The binder covers a patch made of an extended loop and a neighboring helical stretch on PRTRC system protein C from Bacteroides. The patch offers exposed backbone along with aliphatic, aromatic and polar side chains. The binder is an antibody Fv, with variable domains from a heavy chain (HC) and a light chain (LC). All structures and binding outcomes here are computed, not measured.

Target sequence: MALECTNLERVFKYKDTILSDPNPALSADEVLLFYSNHYPELTTSSIKSEISEEGKMVFTFQTTIGTKG

Starting design: VH: QVQLVQSGAEVKKPGSSVKVSCKASGGTLRFSSDSWVRQAPGQGLEWMGGILFLFGVANYAQKFQGRVTITADESTSTAYMELSSLRSEDTAVYYCAREKPEPSSSGRHAVFFLEIWGQGTTVTVSS VL: QSALTQPASVSASPGQSITISCTGTSSDVGYYNYVSWYQQHPGKAPKLLIFDNSRRPSGVSHRFSGSKSGNTASLTISGLQAEDEADYYCSSELPYFQFVFGTGTKVTVL

This is the structural model for those sequences.
Amino acid sequence: MALECTNLERVFKYKDTILSDPNPALSADEVLLFYSNHYPELTTSSIKSEISEEGKMVFTFQTTIGTKG
Amino acid sequence: QVQLVQSGAEVKKPGSSVKVSCKASGGTLRFSSDSWVRQAPGQGLEWMGGILFLFGVANYAQKFQGRVTITADESTSTAYMELSSLRSEDTAVYYCAREKPEPSSSGRHAVFFLEIWGQGTTVTVSS
Amino acid sequence: QSALTQPASVSASPGQSITISCTGTSSDVGYYNYVSWYQQHPGKAPKLLIFDNSRRPSGVSHRFSGSKSGNTASLTISGLQAEDEADYYCSSELPYFQFVFGTGTKVTVL
């Protein structure tokens, strides 16, 4: 059983906007759902993940309309 | 427009518990988050904790960890704050407040602040 | 998380300007932290005056302005009026939708 690495600080992004992490117990998909009410275009978004040079887990929400990352 | 209406004043004995309600009127706020803030007589504002309605997940200030429980009933648009093992220093006005996200002026961050406040609930703890 | 530091009181005559400081650390009043200010009259709930360090919500007088430099945020009230006599609190957003408040400042109009 693979354990997720949950000790990394998470950063959420949409376009050029950094979005606060609402709660560490939420998955990235749950965070996306939360923000979709405030940014309705996120309803059809995908999530890109990577580790930054500072060692943070970066989740980028990308809309189907072509948000360039 | 949304208003937050809190339950009425309470007088409690030490060692008991109090549960304060905060009902949002004027809409269903499924994607909202609320904070609870208290203010003892003559003292400043003190953040106690908050909750996300959609997921029912709460966070608490370390000072209140283990004594405060914040819950929500999405179907009635009501949040609840329960404080247990009451002491005289818990005498205070308890506020609920609705958080609002807004893009920062640079557009690089979402910022959160407490836009809408309930009227406050006075809780008096005395023997 | 410790409360943000504010002066306990500030007073001035009508028409003057005052500035209230709100000092924290790089972890609560830093580059990535956004400060709000709240006004509270006696017996009333707090009211939002400033968010995002310097922005005013609709309906708040232009006499209120905010700024942040280093680890200190500032609220300036210009053209002081009797109704500005109140308590003022700064607040900063912390991770996971947590908040911290300043110690509060009582403004007295002489």
């Amino acid at each position: 059983m693979a354990l997720e690495c949950t000790n990394l600080e998470r950063v959420f992004k949409y376009k050029d906007t950094i979005l606060s992490d609402p709660n560490p117990a939420l998955s990235a998909d749950e965070v996306l759902l939360f923000y979709s009410n405030h940014y309705p275009e996120l309803t059809t978004s995908s999530i890109k993940s990577e580790i930054s040079e500072e060692g943070k887990m970066v989740f980028t929400f990308q809309t189907t309309i072509g948000t360039k990352g | 427009q949304v208003q937050l209406v809190q339950s009425g004043a309470e007088v409690k004995k030490p060692g008991s518990s109090v549960k304060v309600s905060c009902k949002a009127s004027g809409g269903t706020l499924r994607f909202s988050s609320d904070s609870w803030v208290r203010q003892a007589p003559g003292q400043g504002l003190e953040w106690m904790g908050g909750i996300l309605f959609l997921f029912g997940v709460a966070n608490y200030a370390q000072k209140f960890q283990g004594r405060v429980t914040i819950t929500a009933d999405e179907s009635t648009s009501t949040a609840y704050m329960e404080l247990s093992s009451l002491r005289s220093e818990d005498t205070a006005v308890y506020y609920c407040a609705r958080e609002k996200p807004e893009p920062s002026s640079s557009g690089r961050h979402a910022v959160f602040f407490l836009e809408i406040w309930g009227q406050g609930t006075t809780v008096t703890v005395s023997s | 998380q410790s409360a943000l530091t504010q002066p306990a009181s500030v007073s001035a005559s009508p028409g003057q300007s005052i500035t209230i400081s709100c000092t924290g650390t790089s972890s609560d009043v830093g580059y990535y932290n956004y400060v709000s200010w709240y006004q509270q009259h006696p017996g009333k709930a707090p009211k939002l005056l400033i968010f995002d360090n310097s922005r005013r919500p609709s309906g708040v007088s232009h006499r209120f302005s905010g700024s942040k430099s280093g680890n200190t945020a500032s609220l300036t009230i210009s053209g002081l009026q009797a109704e500005d006599e109140a308590d003022y609190y700064c607040s900063s957003e912390l991770p996971y939708f947590q908040f911290v408040f300043g110690t509060g400042t009582k403004v007295t109009v002489l």

Binder residues carry HC or LC, and residues with neither label belong to the target. Numbering runs sequentially along each chain and follows no antibody scheme.

In the starting model, CDR-H3 runs beside the target loop from Thr17 to Ser20, and CDR-L3 follows it onward to Pro24. CDR-H1 and CDR-H2 cover Leu26 and the helical face around Leu33 and Phe34. Each candidate carries replacements chosen by a script and is compared with the template, the best design so far, from which it is made.

Q: HC Leu54 rests on Leu33, and the backbone of HC Gly107 hydrogen-bonds to Thr17. What comes of HC L54F with HC G107N?

A: The candidate ranks about level with the template, which stays. HC Phe54 only grazes Leu33, HC Asn107 keeps the backbone bond, and HC Phe55 gains contact with Phe34. Small gains and losses may cancel.

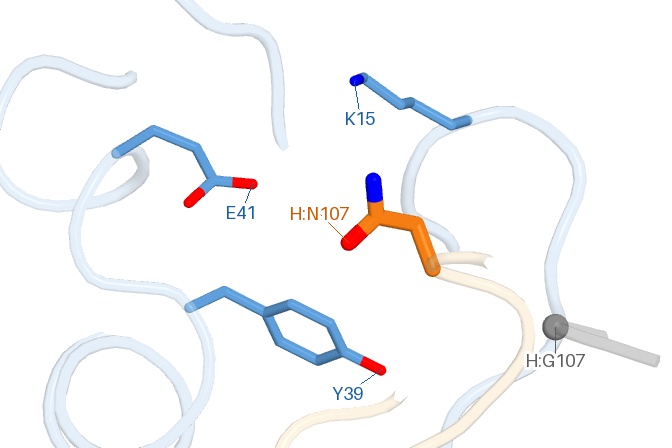
HC G107N near Lys15, Tyr39 and Glu41, with the old binder laid onto the new pose; close-ups show the old side chain gray, the new one orange and target residues blue. Only one of the repeated predictions is pictured each time, with dashes for its possible hydrogen bonds; only those that persist from model to model count as bonds in the text.

Q: HC Ala110 pairs its backbone with that of Ile18 and touches Leu19, while LC Phe97 lies against Ser20, Pro22 and Phe34. How does HC A110T with LC F97L fare?

A: Predicted affinity rises, and both replacements enter the template. HC Thr110 keeps the alanine's contacts and adds hydrogen bonds to the side chain and backbone of Ser20. LC Leu97 touches only Pro22, and LC Tyr96 loses contact with that proline. A hydroxyl beside Ser20 plausibly outweighs the lost packing, though neither replacement is tested alone.

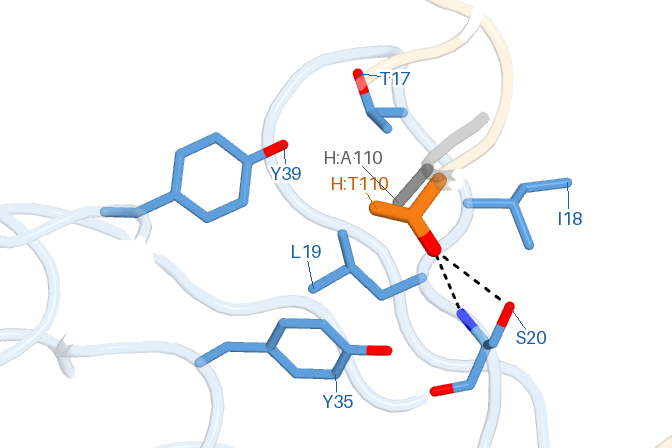
HC A110T among Thr17, Ile18, Leu19, Ser20, Tyr35 and Tyr39.

Q: HC Val57 contacts Asn23 and Leu26, and LC Leu97 meets Pro22. What follows from HC V57A with LC L97G?

A: The calculation strongly disfavors the pair, and it is dropped. No reliable bound arrangement emerges, so new contacts cannot be read. Both replacements remove nonpolar surface, and either could be responsible.

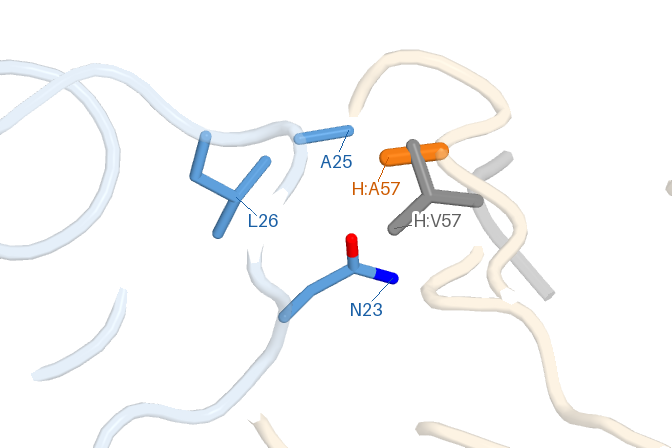
HC V57A beside Asn23, Ala25 and Leu26.

Q: In CDR-H1, HC Phe31 lies on the helical residues Leu33 and Asn37. What does HC F31Y do?

A: Predicted affinity is essentially unchanged, and the template keeps phenylalanine. The tyrosine ring covers the same residues, and its hydroxyl appears to find no useful partner.

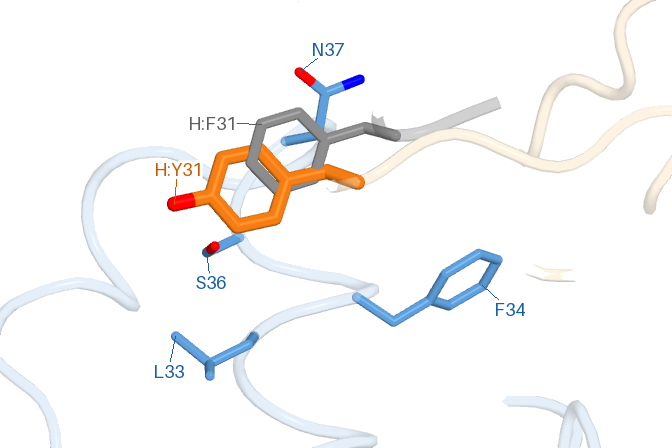
HC F31Y with Leu33, Phe34, Ser36 and Asn37.

Q: LC Tyr96 in CDR-L3 shares a backbone hydrogen bond with Asp21 and lies across Asp21, Asn23 and Pro24. What is the effect of LC Y96E?

A: The modelled interface deteriorates, so tyrosine stays. Glutamate retains only the Pro24 contact, and the backbone bond disappears. The broad ring probably helps seat this loop, and a negative charge near Asp21 may add a penalty.

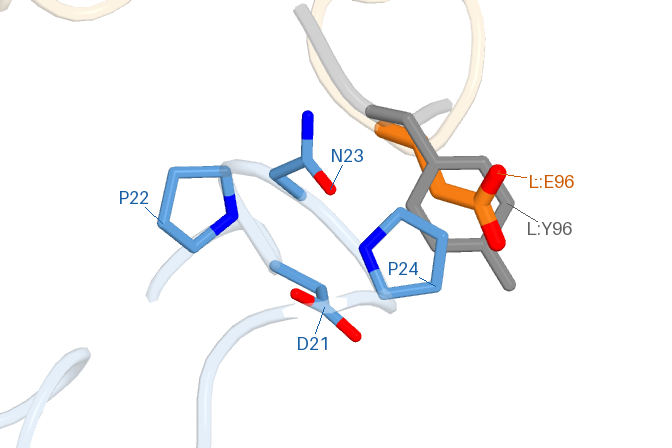
LC Y96E next to Asp21, Pro22, Asn23 and Pro24.

Q: HC Gly107 in CDR-H3 reaches Thr17 through its backbone. Where does HC G107L rank?

A: It ranks about the same and is not adopted. Leucine makes no lasting contact with the target, which suggests that the Thr17 bond contributes little and that this position has room for a side chain.

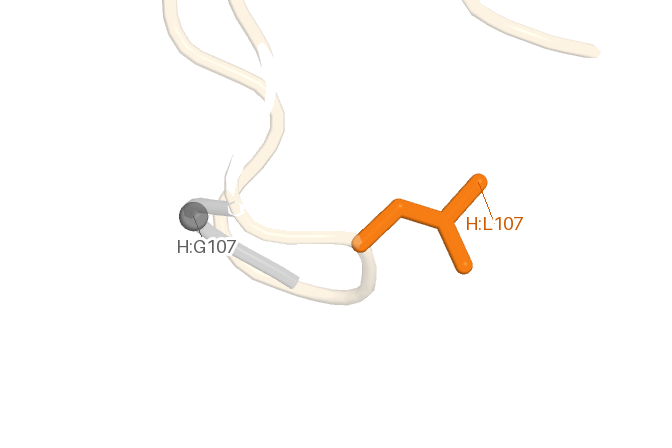
HC G107L, with the old binder laid onto the new pose and no target residue near enough to draw.

Q: HC Arg108 bonds to Ile18, backbone to backbone. What happens with HC R108K?

A: The calculation shows no real preference, and arginine remains. Lysine preserves both the bond and the positive charge, as expected when a similar side chain sits on a residue that works through its main chain.

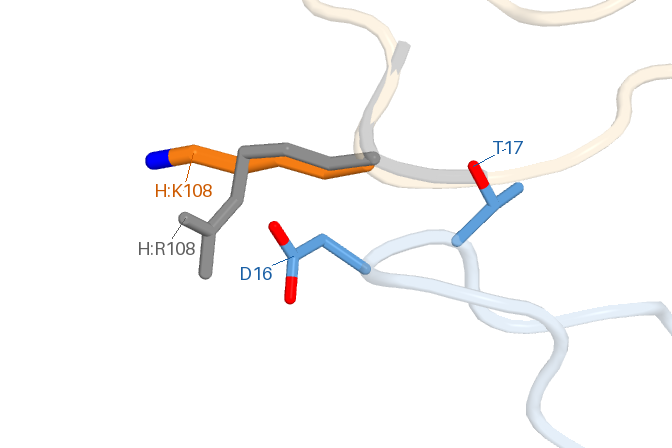
HC R108K near Asp16 and Thr17.

Q: HC Val57 sits against Asn23 and Leu26, and LC Tyr96 engages Asp21, Asn23 and Pro24. How does HC V57L with LC Y96I compare?

A: It ranks far lower and is discarded. The model cannot place the binder with confidence, leaving no contacts to explain the result. Isoleucine may substitute poorly for a flat ring, or leucine may crowd the space that valine fills.

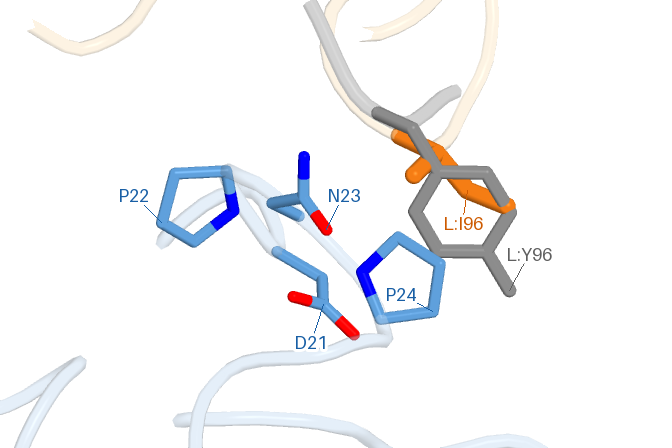
LC Y96I alongside Asp21, Pro22, Asn23 and Pro24.

Q: LC Y96S puts a small hydroxyl side chain where tyrosine spans Asp21, Asn23 and Pro24. What results?

A: Predicted affinity falls, and the template is unchanged. Serine merely brushes Asp21, Pro22 and Pro24, without the backbone bond. Since neutral serine and charged glutamate both lose ground, the missing ring is a likelier shared cause than charge.

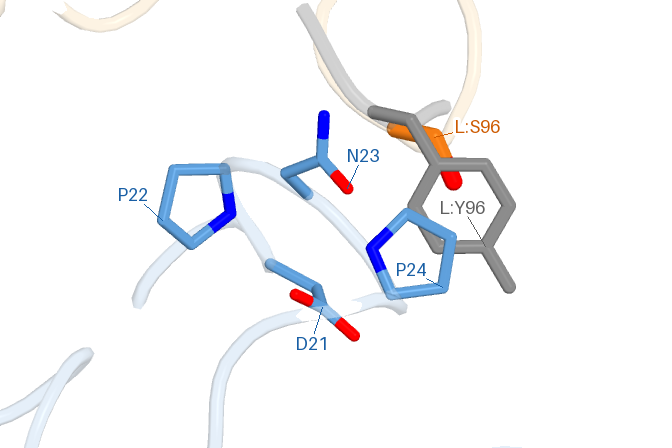
LC Y96S with the target loop from Asp21 to Pro24.

Q: HC Phe55 in CDR-H2 covers Leu26, Glu30 and Leu33, while HC Arg108 pairs with the Ile18 backbone. What about HC F55L with HC R108Y?

A: This candidate is disfavored by the calculation and set aside. HC Leu55 no longer reaches Leu33, although HC Leu52 picks up Leu26. HC Tyr108 keeps the backbone bond and also leans on Ile18. HC Thr110 trades its earlier Ser20 bonds for bonding through its own backbone. Reduced helix coverage or the altered Ser20 bonding could explain the decline, but the replacements' effects cannot be separated.

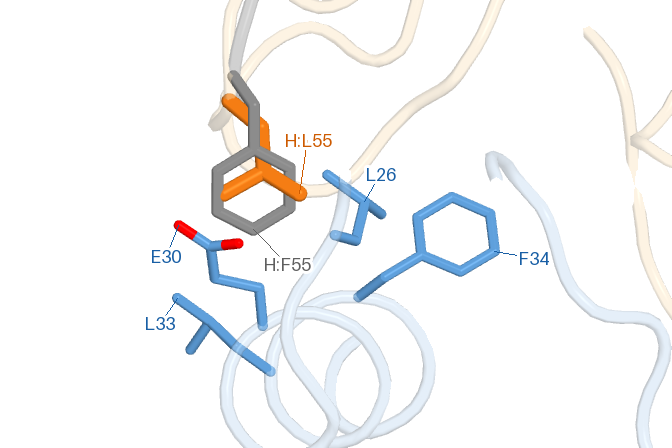
HC F55L facing Leu26, Glu30, Leu33 and Phe34.

Q: LC Leu97 touches just Pro22. What does LC L97G do by itself?

A: Predicted affinity falls steeply, and leucine is retained. Again no dependable complex is found, so this replacement could account for the earlier result with HC V57A. Glycine removes the side chain and frees the backbone, which may leave CDR-L3 without the support it needs.

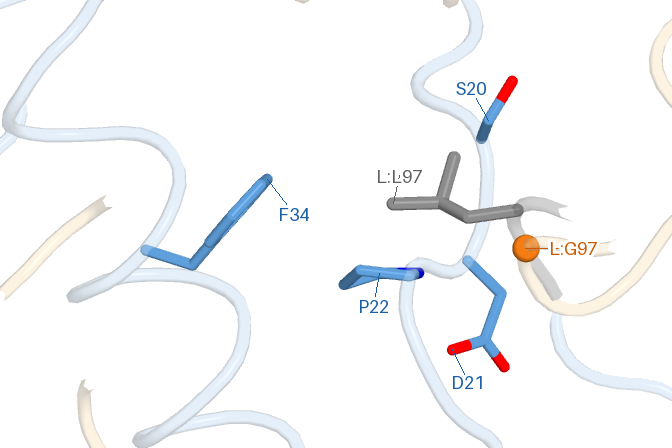
LC L97G near Ser20, Asp21, Pro22 and Phe34.

Q: HC Gly107 bonds to Thr17, and LC Tyr96 bonds to Asp21 while covering it, Asn23 and Pro24. How does the calculation treat HC G107Y with LC Y96V?

A: The modelled interface deteriorates sharply, and neither replacement is kept. LC Val96 touches Asn23 and Pro24 but loses Asp21. HC Tyr107 preserves the Thr17 bond, HC Pro103 settles against Tyr39, and HC Thr110 again switches to its backbone to bond Ser20. Earlier candidates make the loss of LC Tyr96 the likelier cause, though this pair does not prove it.

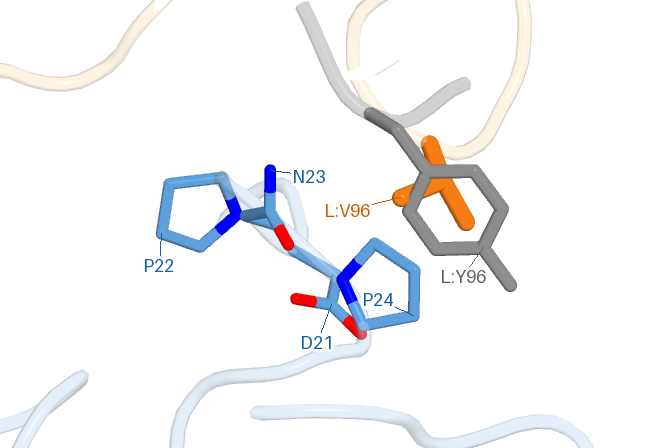
LC Y96V beside Asp21, Pro22, Asn23 and Pro24.

Q: HC Phe31 contacts Leu33 and Asn37, and HC Leu52 contacts Pro22 and Phe34. What comes of HC F31L with HC L52N?

A: The candidate ranks lower and is not carried forward. HC Leu31 stays on Asn37 and gains a backbone bond to it, but gives up Leu33. HC Asn52 keeps Phe34 and loses Pro22. The new bond apparently cannot repay the lost nonpolar contact, and either replacement may contribute.

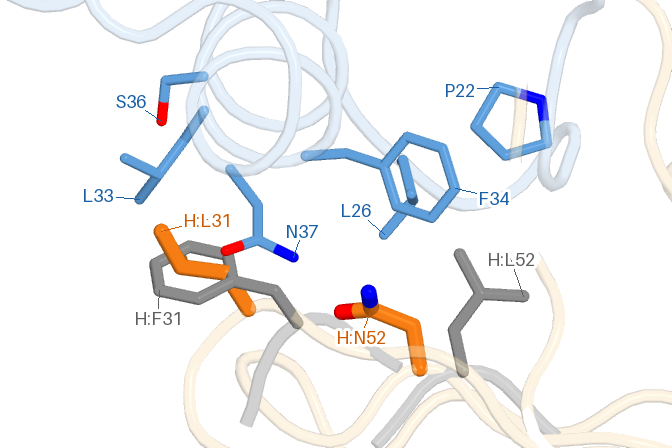
HC F31L and HC L52N with Pro22, Leu26, Leu33, Phe34, Ser36 and Asn37.

Q: HC Ser106 in CDR-H3 has no persistent contact with the target. What is the effect of HC S106D?

A: The calculation favors it, and it joins the template. Aspartate has no persistent target contact either, so the contacts do not explain the gain. An effect on loop shape or longer-range electrostatics is possible.

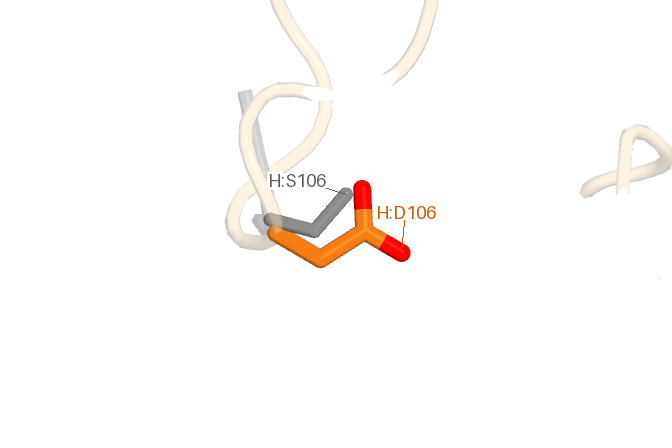
HC S106D, with no target residue close enough to be shown.

Q: HC Phe55 lies over Leu26, Glu30 and Leu33, and LC Leu97 over Pro22. Where does HC F55I with LC L97V rank?

A: It ranks far below the template, which stands. HC Ile55 loses Leu33, as leucine does at that position, while LC Val97 still meets Pro22. Both new side chains are smaller and branch next to the backbone, so they may fit less well despite being hydrophobic. Their separate shares are unknown.

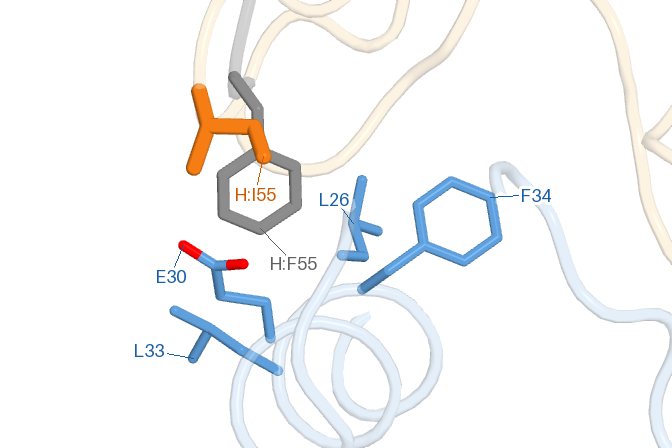
HC F55I next to Leu26, Glu30, Leu33 and Phe34.

Q: HC Pro103 in CDR-H3 makes only glancing contact with Tyr39. What happens with HC P103T?

A: The modelled interface improves, and this candidate becomes the template. Threonine hydrogen-bonds to Tyr39. Its polar character probably suits this spot better than the proline ring, which cannot donate a hydrogen bond, and a less constrained backbone may also help.

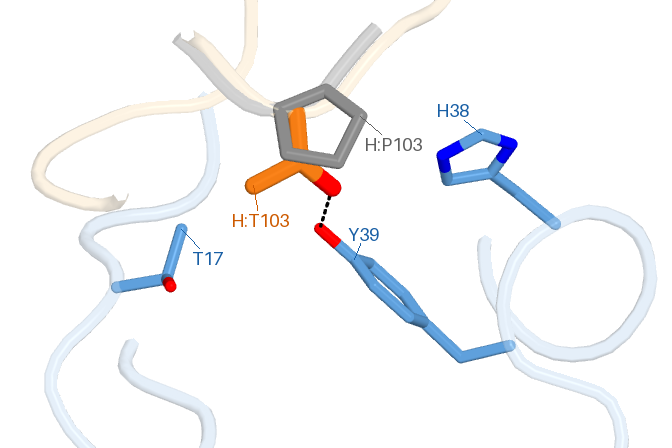
HC P103T with Thr17, His38 and Tyr39.

Q: HC Leu52 in CDR-H2 bridges Pro22 and Phe34. How does HC L52I fare?

A: Predicted affinity holds steady, and leucine stays. Isoleucine reaches the same residues, so this site seems to accept either branching pattern in a nonpolar side chain of this size.

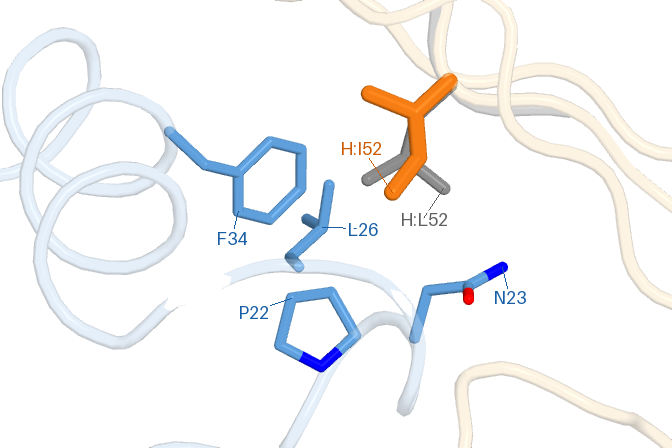
HC L52I among Pro22, Asn23, Leu26 and Phe34.

Q: LC Tyr32 in CDR-L1 rests against Ile18, and HC Leu52 against Pro22 and Phe34. What if LC Y32F accompanies HC L52I?

A: The ranking hardly moves, and neither is adopted. HC Ile52 again keeps its partners, while LC Phe32 has no stable contact with the target. The contact between LC Tyr32 and Ile18 therefore appears to matter little.

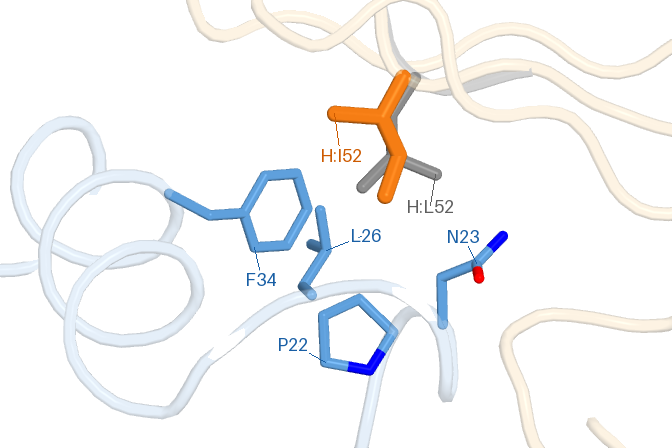
HC L52I in the paired candidate, near Pro22, Asn23, Leu26 and Phe34.

The best design overall carries HC P103T, HC S106D, HC A110T and LC F97L. It ranks far higher than the starting design, and its interface is predicted with confidence.

Final design: VH: QVQLVQSGAEVKKPGSSVKVSCKASGGTLRFSSDSWVRQAPGQGLEWMGGILFLFGVANYAQKFQGRVTITADESTSTAYMELSSLRSEDTAVYYCAREKPETSSDGRHTVFFLEIWGQGTTVTVSS VL: QSALTQPASVSASPGQSITISCTGTSSDVGYYNYVSWYQQHPGKAPKLLIFDNSRRPSGVSHRFSGSKSGNTASLTISGLQAEDEADYYCSSELPYLQFVFGTGTKVTVL

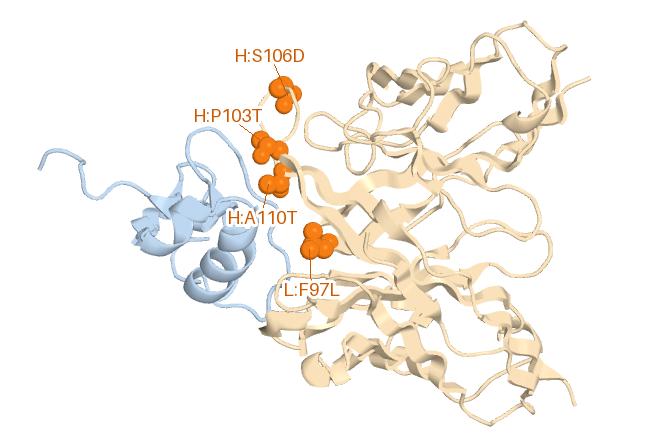
The whole final complex, with the target pale blue, the binder pale orange and side chains that differ from the start as orange spheres.

Q: What does this target want from a binder?

A: The predictions favor a CDR-H3 that pairs with the backbone of Ile18 through HC positions 108 and 110 and offers small polar side chains nearby. HC Thr103 bonds to Tyr39, and HC Thr110 bonds to Ser20, although its benefit is seen only together with LC Leu97. Aspartate is preferred to serine at HC position 106 for reasons the contacts leave open. HC Phe112, against Ser20, Phe34 and Tyr35, and LC Glu93, bonded to Ser20, also belong to the modelled interface but are never varied.

Over the rest of the patch, the calculation favors broad nonpolar coverage. That means tyrosine at LC position 96 along Asp21 to Pro24, leucine at LC position 97 on Pro22, and leucine or isoleucine at HC position 52 on Pro22 and Phe34. Aromatic rings at HC positions 31 and 55 reach Leu33 where the aliphatic replacements do not, though the evidence for their value, as for that of HC Val57, comes from paired replacements.

The clearest things to avoid are glycine at LC position 97 and trading the ring of LC Tyr96 for a small or acidic side chain. Asparagine or leucine at HC position 107, lysine at HC position 108 and tyrosine at HC position 31 appear tolerated, but bring no predicted gain.